# A minibinder against an anti-sigma factor antagonist

The starting design is an 85-residue minibinder that lays its strands and adjoining loops across a mostly helical surface of its target, an anti-sigma factor antagonist from Bacteroidota. All structures and outcomes here are computed predictions, untested by experiment.

Target sequence: MDFKIEKKDKYTEIQVMVDKLDTHIAPSLKSELVLIAGNGEKNIILDLSNARYCDSSGLSAILVANRLCKNANGVFVLSGLQTAVERLITISQLDTVLNIADDMVQAEEMLNKELDKE

Starting design: RKFRAEVEAPEGYRATARAALTPEGKLLITVFQPPEGENAKNPDVDLIATDAVPEVGKSLDVTVDVDGHTLPVRVTALTEEEANQ

Backbone model:
């Protein structure tokens, strides 16, 4: 299983279960995101703590997640970036537009903080 | 190596672009559509990656789709002198 998807009380958690978020799994991740959004879920935390690598296809899937949450007036948080993935996000300047957390504890705190805003 | 990315957008449509090399040597081009200024909240963002990388002093033309718009982007590989300015 490439992804573990779990609905929580206030958000849907998606955990990448493989070490590469690339062209092999990014289309499947996009399909799951569309289904989640279609079911009315608007808050998502994407846990990348197992991924040591991400390419432009992976970044595209991350941007789909962010856009779906934005369009639903919900919150998207990206969690657990390993060094190589964090550098790619910085190179692309996506760190200026994404909510990025160190781990799931911080990600939940960020999400709750954003949900408390009017 | 540094790049300049210039977006050609319709009148009234404000977008900026950035280009950089990935560790794998691909040219990554990211386009941001801010409603106001460079740091607008919740910009529309999309990207493309290509194996075509311009030689220093040369340009490459690509298109990037952002929020239903197909935007031309010209990417120029800067000289060391230009990159240090």
């Amino acid at each position: 299983m490439d992804f573990k998807i779990e609905k929580k009380d206030k958000y849907t958690e998606i955990q990448v279960m493989v070490d590469k978020l690339d062209t092999h799994i990014a289309p499947s991740l996009k399909s799951e995101l569309v289904l989640i959004a279609g079911n009315g879920e608007k808050n998502i935390i994407l846990d990348l703590s197992n991924a040591r690598y991400c390419d432009s296809s992976g970044l595209s899937a991350i941007l789909v997640a962010n856009r779906l949450c934005k369009n639903a007036n919900g919150v998207f948080v990206l969690s657990g970036l390993q060094t190589a993935v964090e550098r790619l996000i910085t190179i692309s300047q996506l760190d200026t537009v994404l909510n990025i957390a160190d781990d799931m504890v911080q990600a939940e705190e960020m999400l709750n903080k954003e949900l408390d805003k009017e | 190596r540094k790049f300049r990315a210039e977006v050609e957008a319709p009148e009234g449509y404000r977008a900026t672009a950035r280009a950089a090399l990935t560790p794998e040597g691909k040219l990554l081009i990211t386009v941001f559509q801010p409603p106001e200024g460079e740091n607008a909240k919740n910009p529309d963002v999309d990207l493309i990656a290509t194996d075509a990388v311009p030689e220093v002093g040369k340009s490459l033309d690509v298109t990037v789709d952002v929020d239903g718009h197909t935007l031309p982007v010209r990417v120029t590989a800067l000289t060391e002198e230009e990159a240090n300015q």

Binder residues F32, P43, V45 and L47 cover a hydrophobic patch that includes target L59, L63 and V97. Among the polar contacts, binder E24 hydrogen-bonds to target Y53, and binder D44 forms a salt bridge with target K70.

## The face of the sheet

In round 1, owing to L28S, N42D and L47S, the predicted complex weakens greatly. Originally, L28 meets target S92, N42 meets target K70, and L47 lies against target S56, L59 and L63. The variant cannot be placed reliably. Losing the leucines' nonpolar bulk may be responsible, but no mutation is isolated.

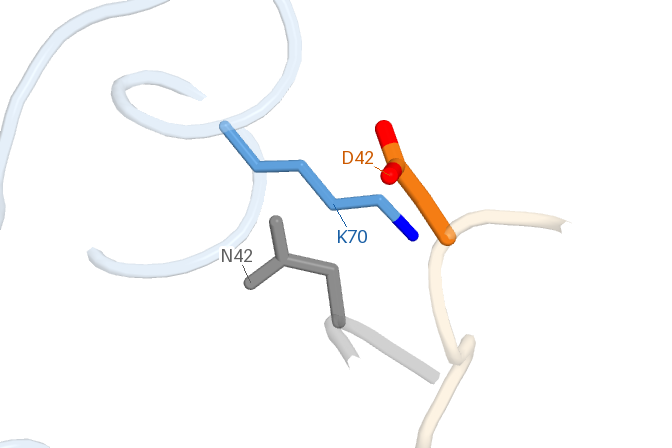
N42D near target K70, with the variant laid onto the earlier pose (old side chain gray, new orange, target residues blue). Here and below, any dashes link polar atoms that lie close in one sampled model; the text counts only contacts that most of the models share.

With R18V, T30V and F32E in round 2, the binder likely ranks far below the running best, still the starting design. V18 keeps contact with target Q93, and V30 stays marginal, like the threonine. F32 rests on target Q93 and V97, whereas glutamate only grazes target T96 and V97, plausibly a poor setting for a charge.

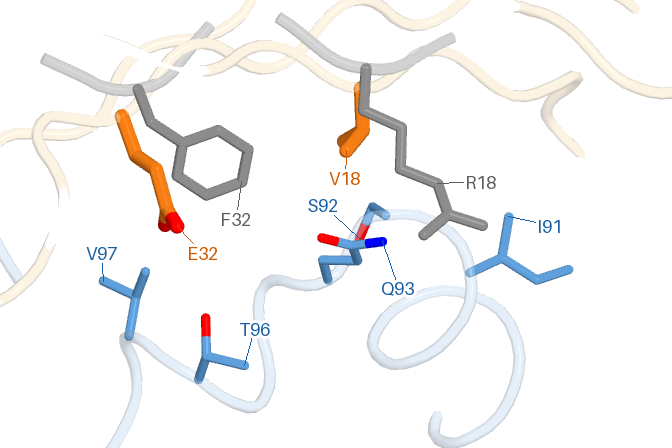
F32E and R18V beside target I91, S92, Q93, T96 and V97.

One would expect round 3's F32V variant to bind more weakly than the running best. Valine loses target Q93 and scarcely reaches target V97, although binder T30 gains a hydrogen bond. Position 32 seems to need reach as well as hydrophobicity.

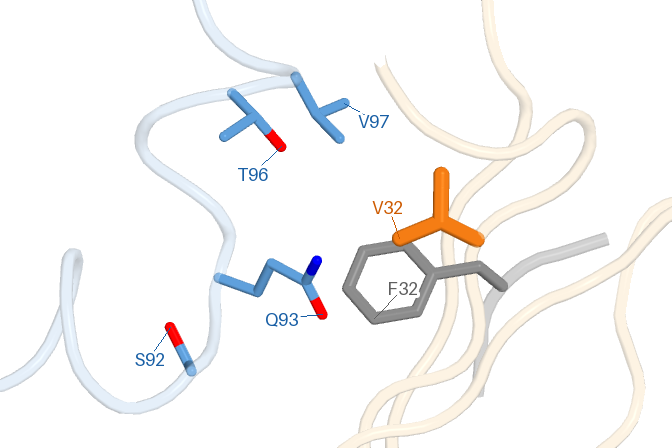
F32V beside target Q93 and V97.

Put simply, L28E in round 4 is predicted to make the binder stick far less tightly. Leucine leans against target S92, while the variant has no dependable placement. Burying a carboxylate near target L59 and L88 would probably be costly.

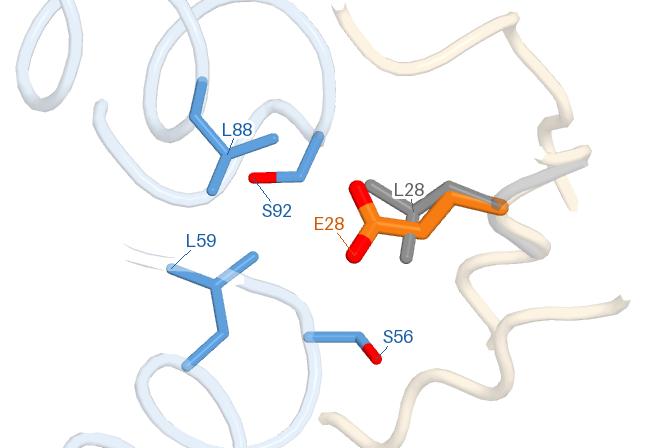
L28E, laid onto the earlier pose, near target S56, L59, L88 and S92.

Round 5's variant, T22F with P43Y and A49T, is predicted to bind much worse. Where threonine skims target L88, F22 spreads over target D55, S56, L59 and L88. Y43 stays on target V97 and T49 presses against target S56, but binder E24 loses target Y53. The added bulk may unsettle that edge.

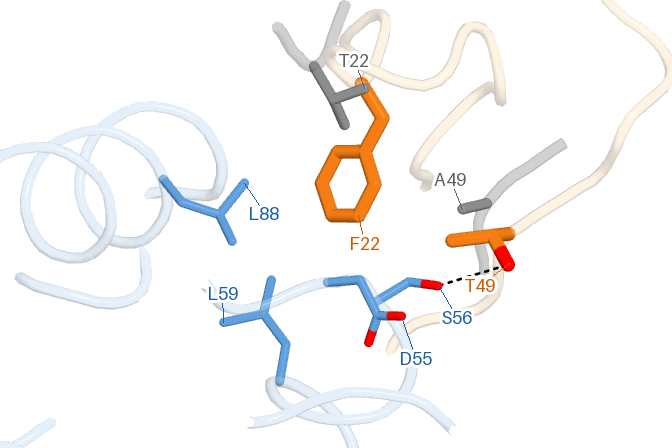
T22F and A49T beside target D55, S56, L59 and L88.

## The rim and outer surface

Against the target, round 6's variant, R18H with T22D and A49G, is predicted to outperform the running best, and all three mutations carry forward. H18 keeps arginine's contact with target Q93 and adds a hydrogen bond to it, while positions 22 and 49 remain peripheral. Binder T30 bonds to the backbone of target S92 as binder L28 leaves that residue. The new bonds may explain the gain, though no single mutation can be credited.

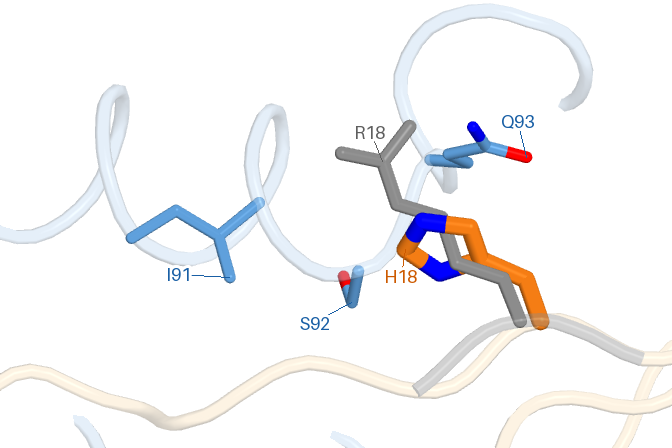
R18H beside target I91, S92 and Q93.

Owing to E38S in round 7, the modelled complex strengthens, and the mutation is kept. Neither side chain at this loop position steadily touches the target, and binder N42 loses its backbone hydrogen bond to target K70. The contacts do not explain the improvement.

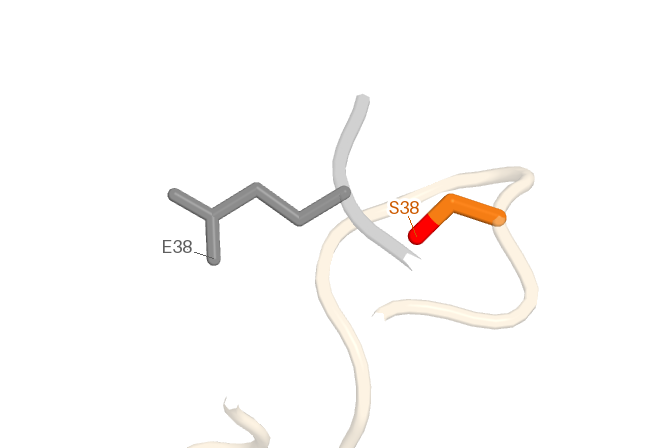
E38S, with the old binder laid onto the new pose and no target residue close enough to draw.

With P34A, K58E and P72R in round 8, the binder likely ranks above the running best, which it replaces. These strand positions make no lasting target contact before or after. Proline lacks the amide hydrogen used in strand pairing, so its removal might help the sheet, but that is conjecture.

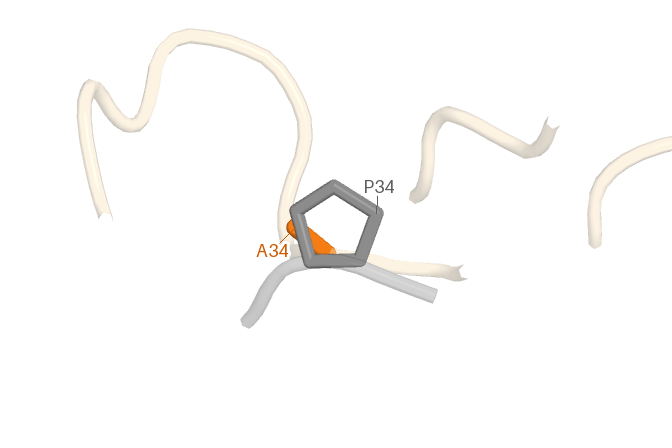
P34A, with no target residue near enough to show.

## The hydrophobic patch and its borders

One would expect round 9's V45W variant to bind far more weakly than the running best. Valine now only brushes target L63, N66, L94 and V97. Tryptophan engages them all and reaches target L98, but binder L47 loses target L63 and L94. The large ring seems to gain its contacts at the leucine's expense.

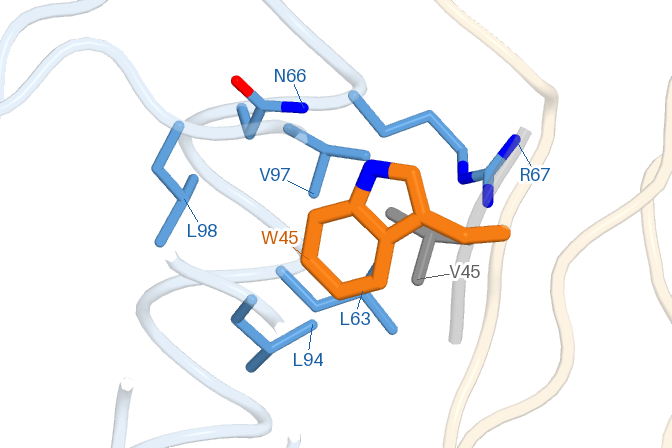
V45W among target L63, N66, R67, L94, V97 and L98.

In round 10, D22L makes the binder stick less tightly, by prediction. Leucine settles against target L88, which aspartate hardly reaches, but binder E24 loses its hydrogen bond to target Y53 and binder L47 leaves target L94. The local gain apparently fails to cover these losses.

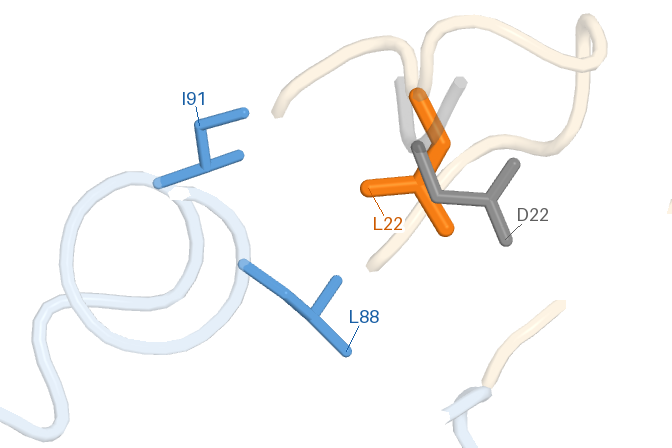
D22L beside target L88 and I91.

Round 11's L47Y variant is expected to bind much worse. Leucine fits against target S56, L59, L63 and L94. Tyrosine gives up target L94 and hydrogen-bonds to the backbone of target S56 and S60. Helical backbone groups usually have partners already, so such bonds may be a poor return for a snug aliphatic fit.

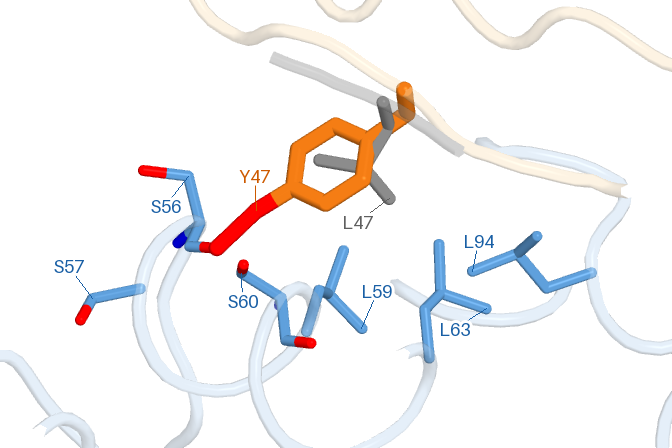
L47Y among target S56, L59, S60, L63 and L94.

Against the target, round 12's L28Y variant is computed to perform worse than the running best. Leucine now sits against target S56 and L88. Tyrosine keeps both, adds target L59 and bonds to the backbone of target S56, yet binder E24 loses its bond to target Y53. The longer side chain may nudge the neighboring loop.

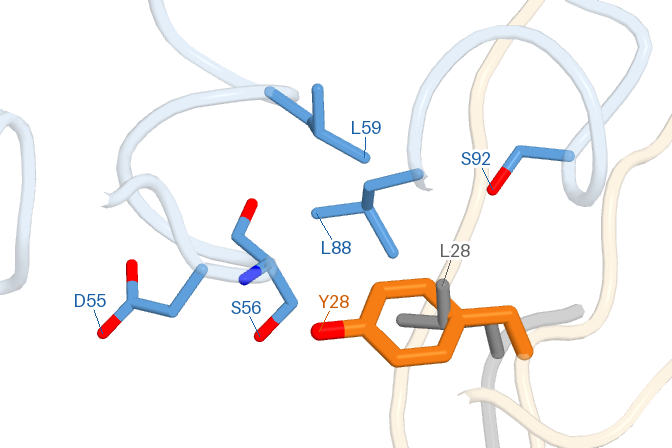
L28Y beside target S56, L59 and L88.

## The strands and their flanking loops

Owing to F32H, N42Y and D67L in round 13, the computed complex weakens sharply. H32 trades phenylalanine's packing for a hydrogen bond to the backbone of target Q93. Y42 lacks the backbone bond to target K70 that N42 has by now regained, and L67 meets target R67. Binder positions 32 and 43 both release target V97, a plausible source of the decline.

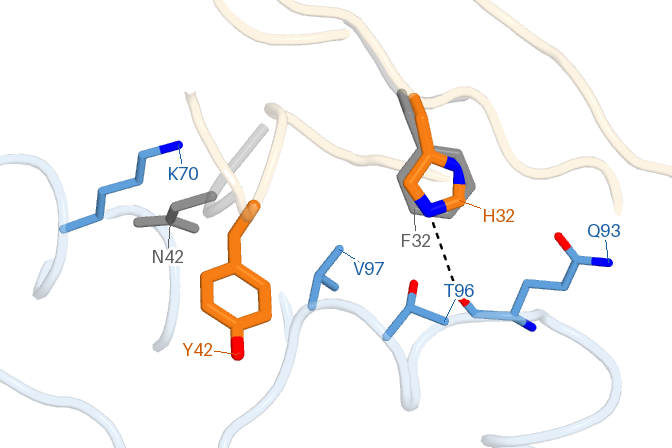
F32H and N42Y beside target K70, Q93, T96 and V97.

With N42D, P43H and L47Y in round 14, the binder likely ranks far below the running best. D42 retains the backbone bond to target K70, and H43 forms one too but abandons proline's contact with target V97. Y47 again misses target L94, and round 11 suggests this mutation could suffice for the loss.

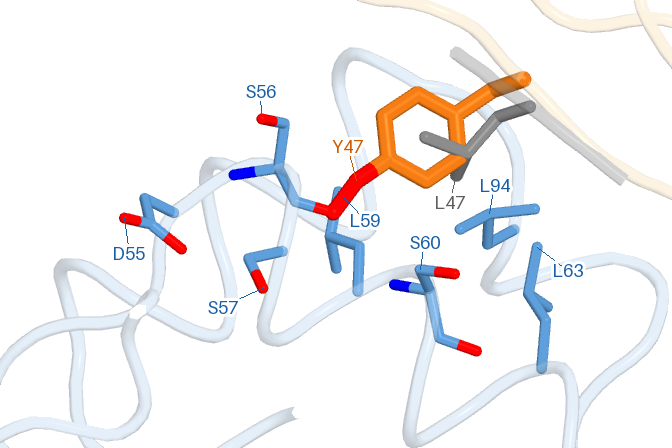
L47Y beside target S56, L59, S60, L63 and L94.

One would expect round 15's variant, H18N with F32Y and N42D, to bind far more weakly. N18 holds target Q93 but lacks histidine's bond to the backbone of target I91, while D42 behaves like asparagine. Y32 stays on target V97 and bonds to the backbone of target S92 and Q93, but no longer packs against the latter. Binder L47 also loses target L94. The mutations' effects cannot be separated.

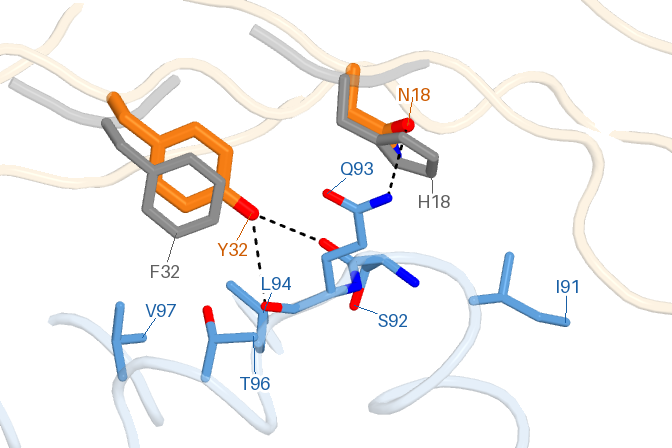
F32Y and H18N beside target I91, S92, Q93, L94 and V97.

Put simply, P23Y, D46E and L47Y in round 16 are predicted to loosen binding greatly. Y23 reaches target Y53, A84 and L88, where proline only skims the last, and E46 preserves aspartate's salt bridge with target R67. Y47 repeats its earlier contacts, making it the likeliest cause.

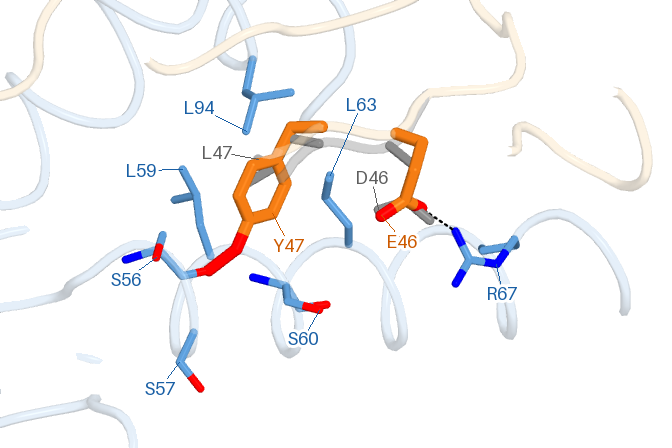
L47Y and D46E beside target S56, L59, L63, R67 and L94.

Round 17's variant, D22W with E24L and P43W, is modelled as binding much worse. W22 closes onto target L88, and W43 keeps target V97 while adding a backbone bond to target K70. However, L24 cannot reproduce glutamate's hydrogen bond to target Y53, and binder L47 loses target L94. Extra hydrophobic surface again seems a poor exchange.

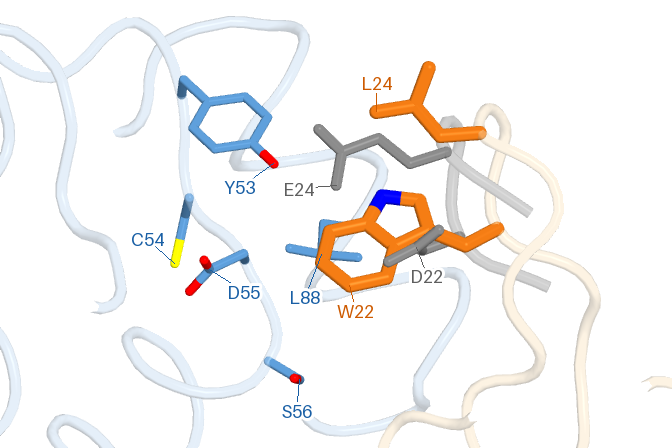
D22W and E24L beside target Y53, D55 and L88.

Against the target, round 18's A20I variant is expected to perform worse than the running best. Isoleucine makes firm contact with target I91, which alanine merely grazes. Binder V45 gains target L63, but binder L47 loses target L94, suggesting that the bulk shifts how the sheet sits.

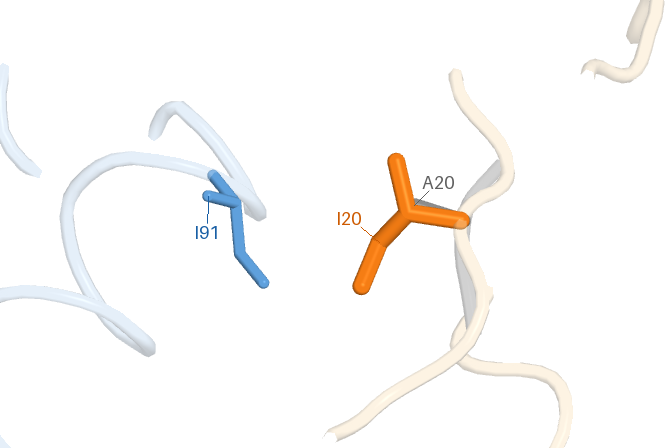
A20I beside target I91.

## The whole interface

The best design overall comes from round 8 and carries R18H, T22D, P34A, E38S, A49G, K58E and P72R. It is predicted to bind far better than the start, with a confidently modelled interface.

Final design: RKFRAEVEAPEGYRATAHAALDPEGKLLITVFQAPEGSNAKNPDVDLIGTDAVPEVGESLDVTVDVDGHTLRVRVTALTEEEANQ

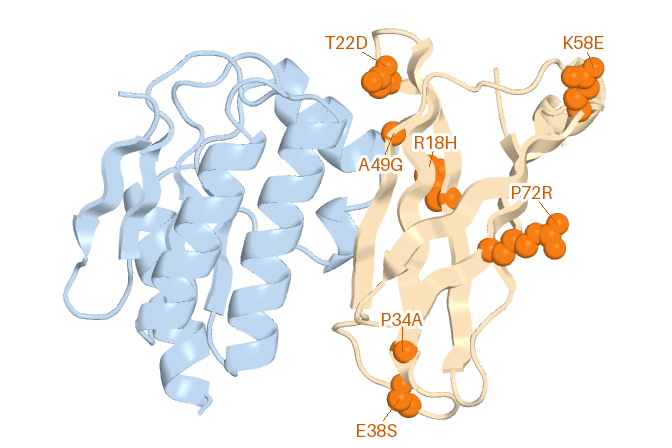
The final complex, with the target pale blue, the binder pale orange and side chains that differ from the start as orange spheres.

The predictions favor a nonpolar core of particular shapes: binder L47 against target L59, L63 and L94, binder L28 beside target S56 and L88, and binder F32 across target Q93 and V97, supported by binder P43. Around it they favor polar partners. Binder H18 and T30 hydrogen-bond along target I91 to Q93, binder E24 holds target Y53, and the backbone of binder N42 meets target K70. Acidic binder residues D44 and D46 pair with target K70 and R67, respectively.

The predictions disfavor glutamate at binder position 28, tyrosine at 28 or 47, a shorter side chain at 32, and larger hydrophobic residues at 20, 22 or 45. Added contacts often come with the loss of existing ones to target Y53 or L94. The favored course is to preserve that fit and look for gains at the rim and away from the interface.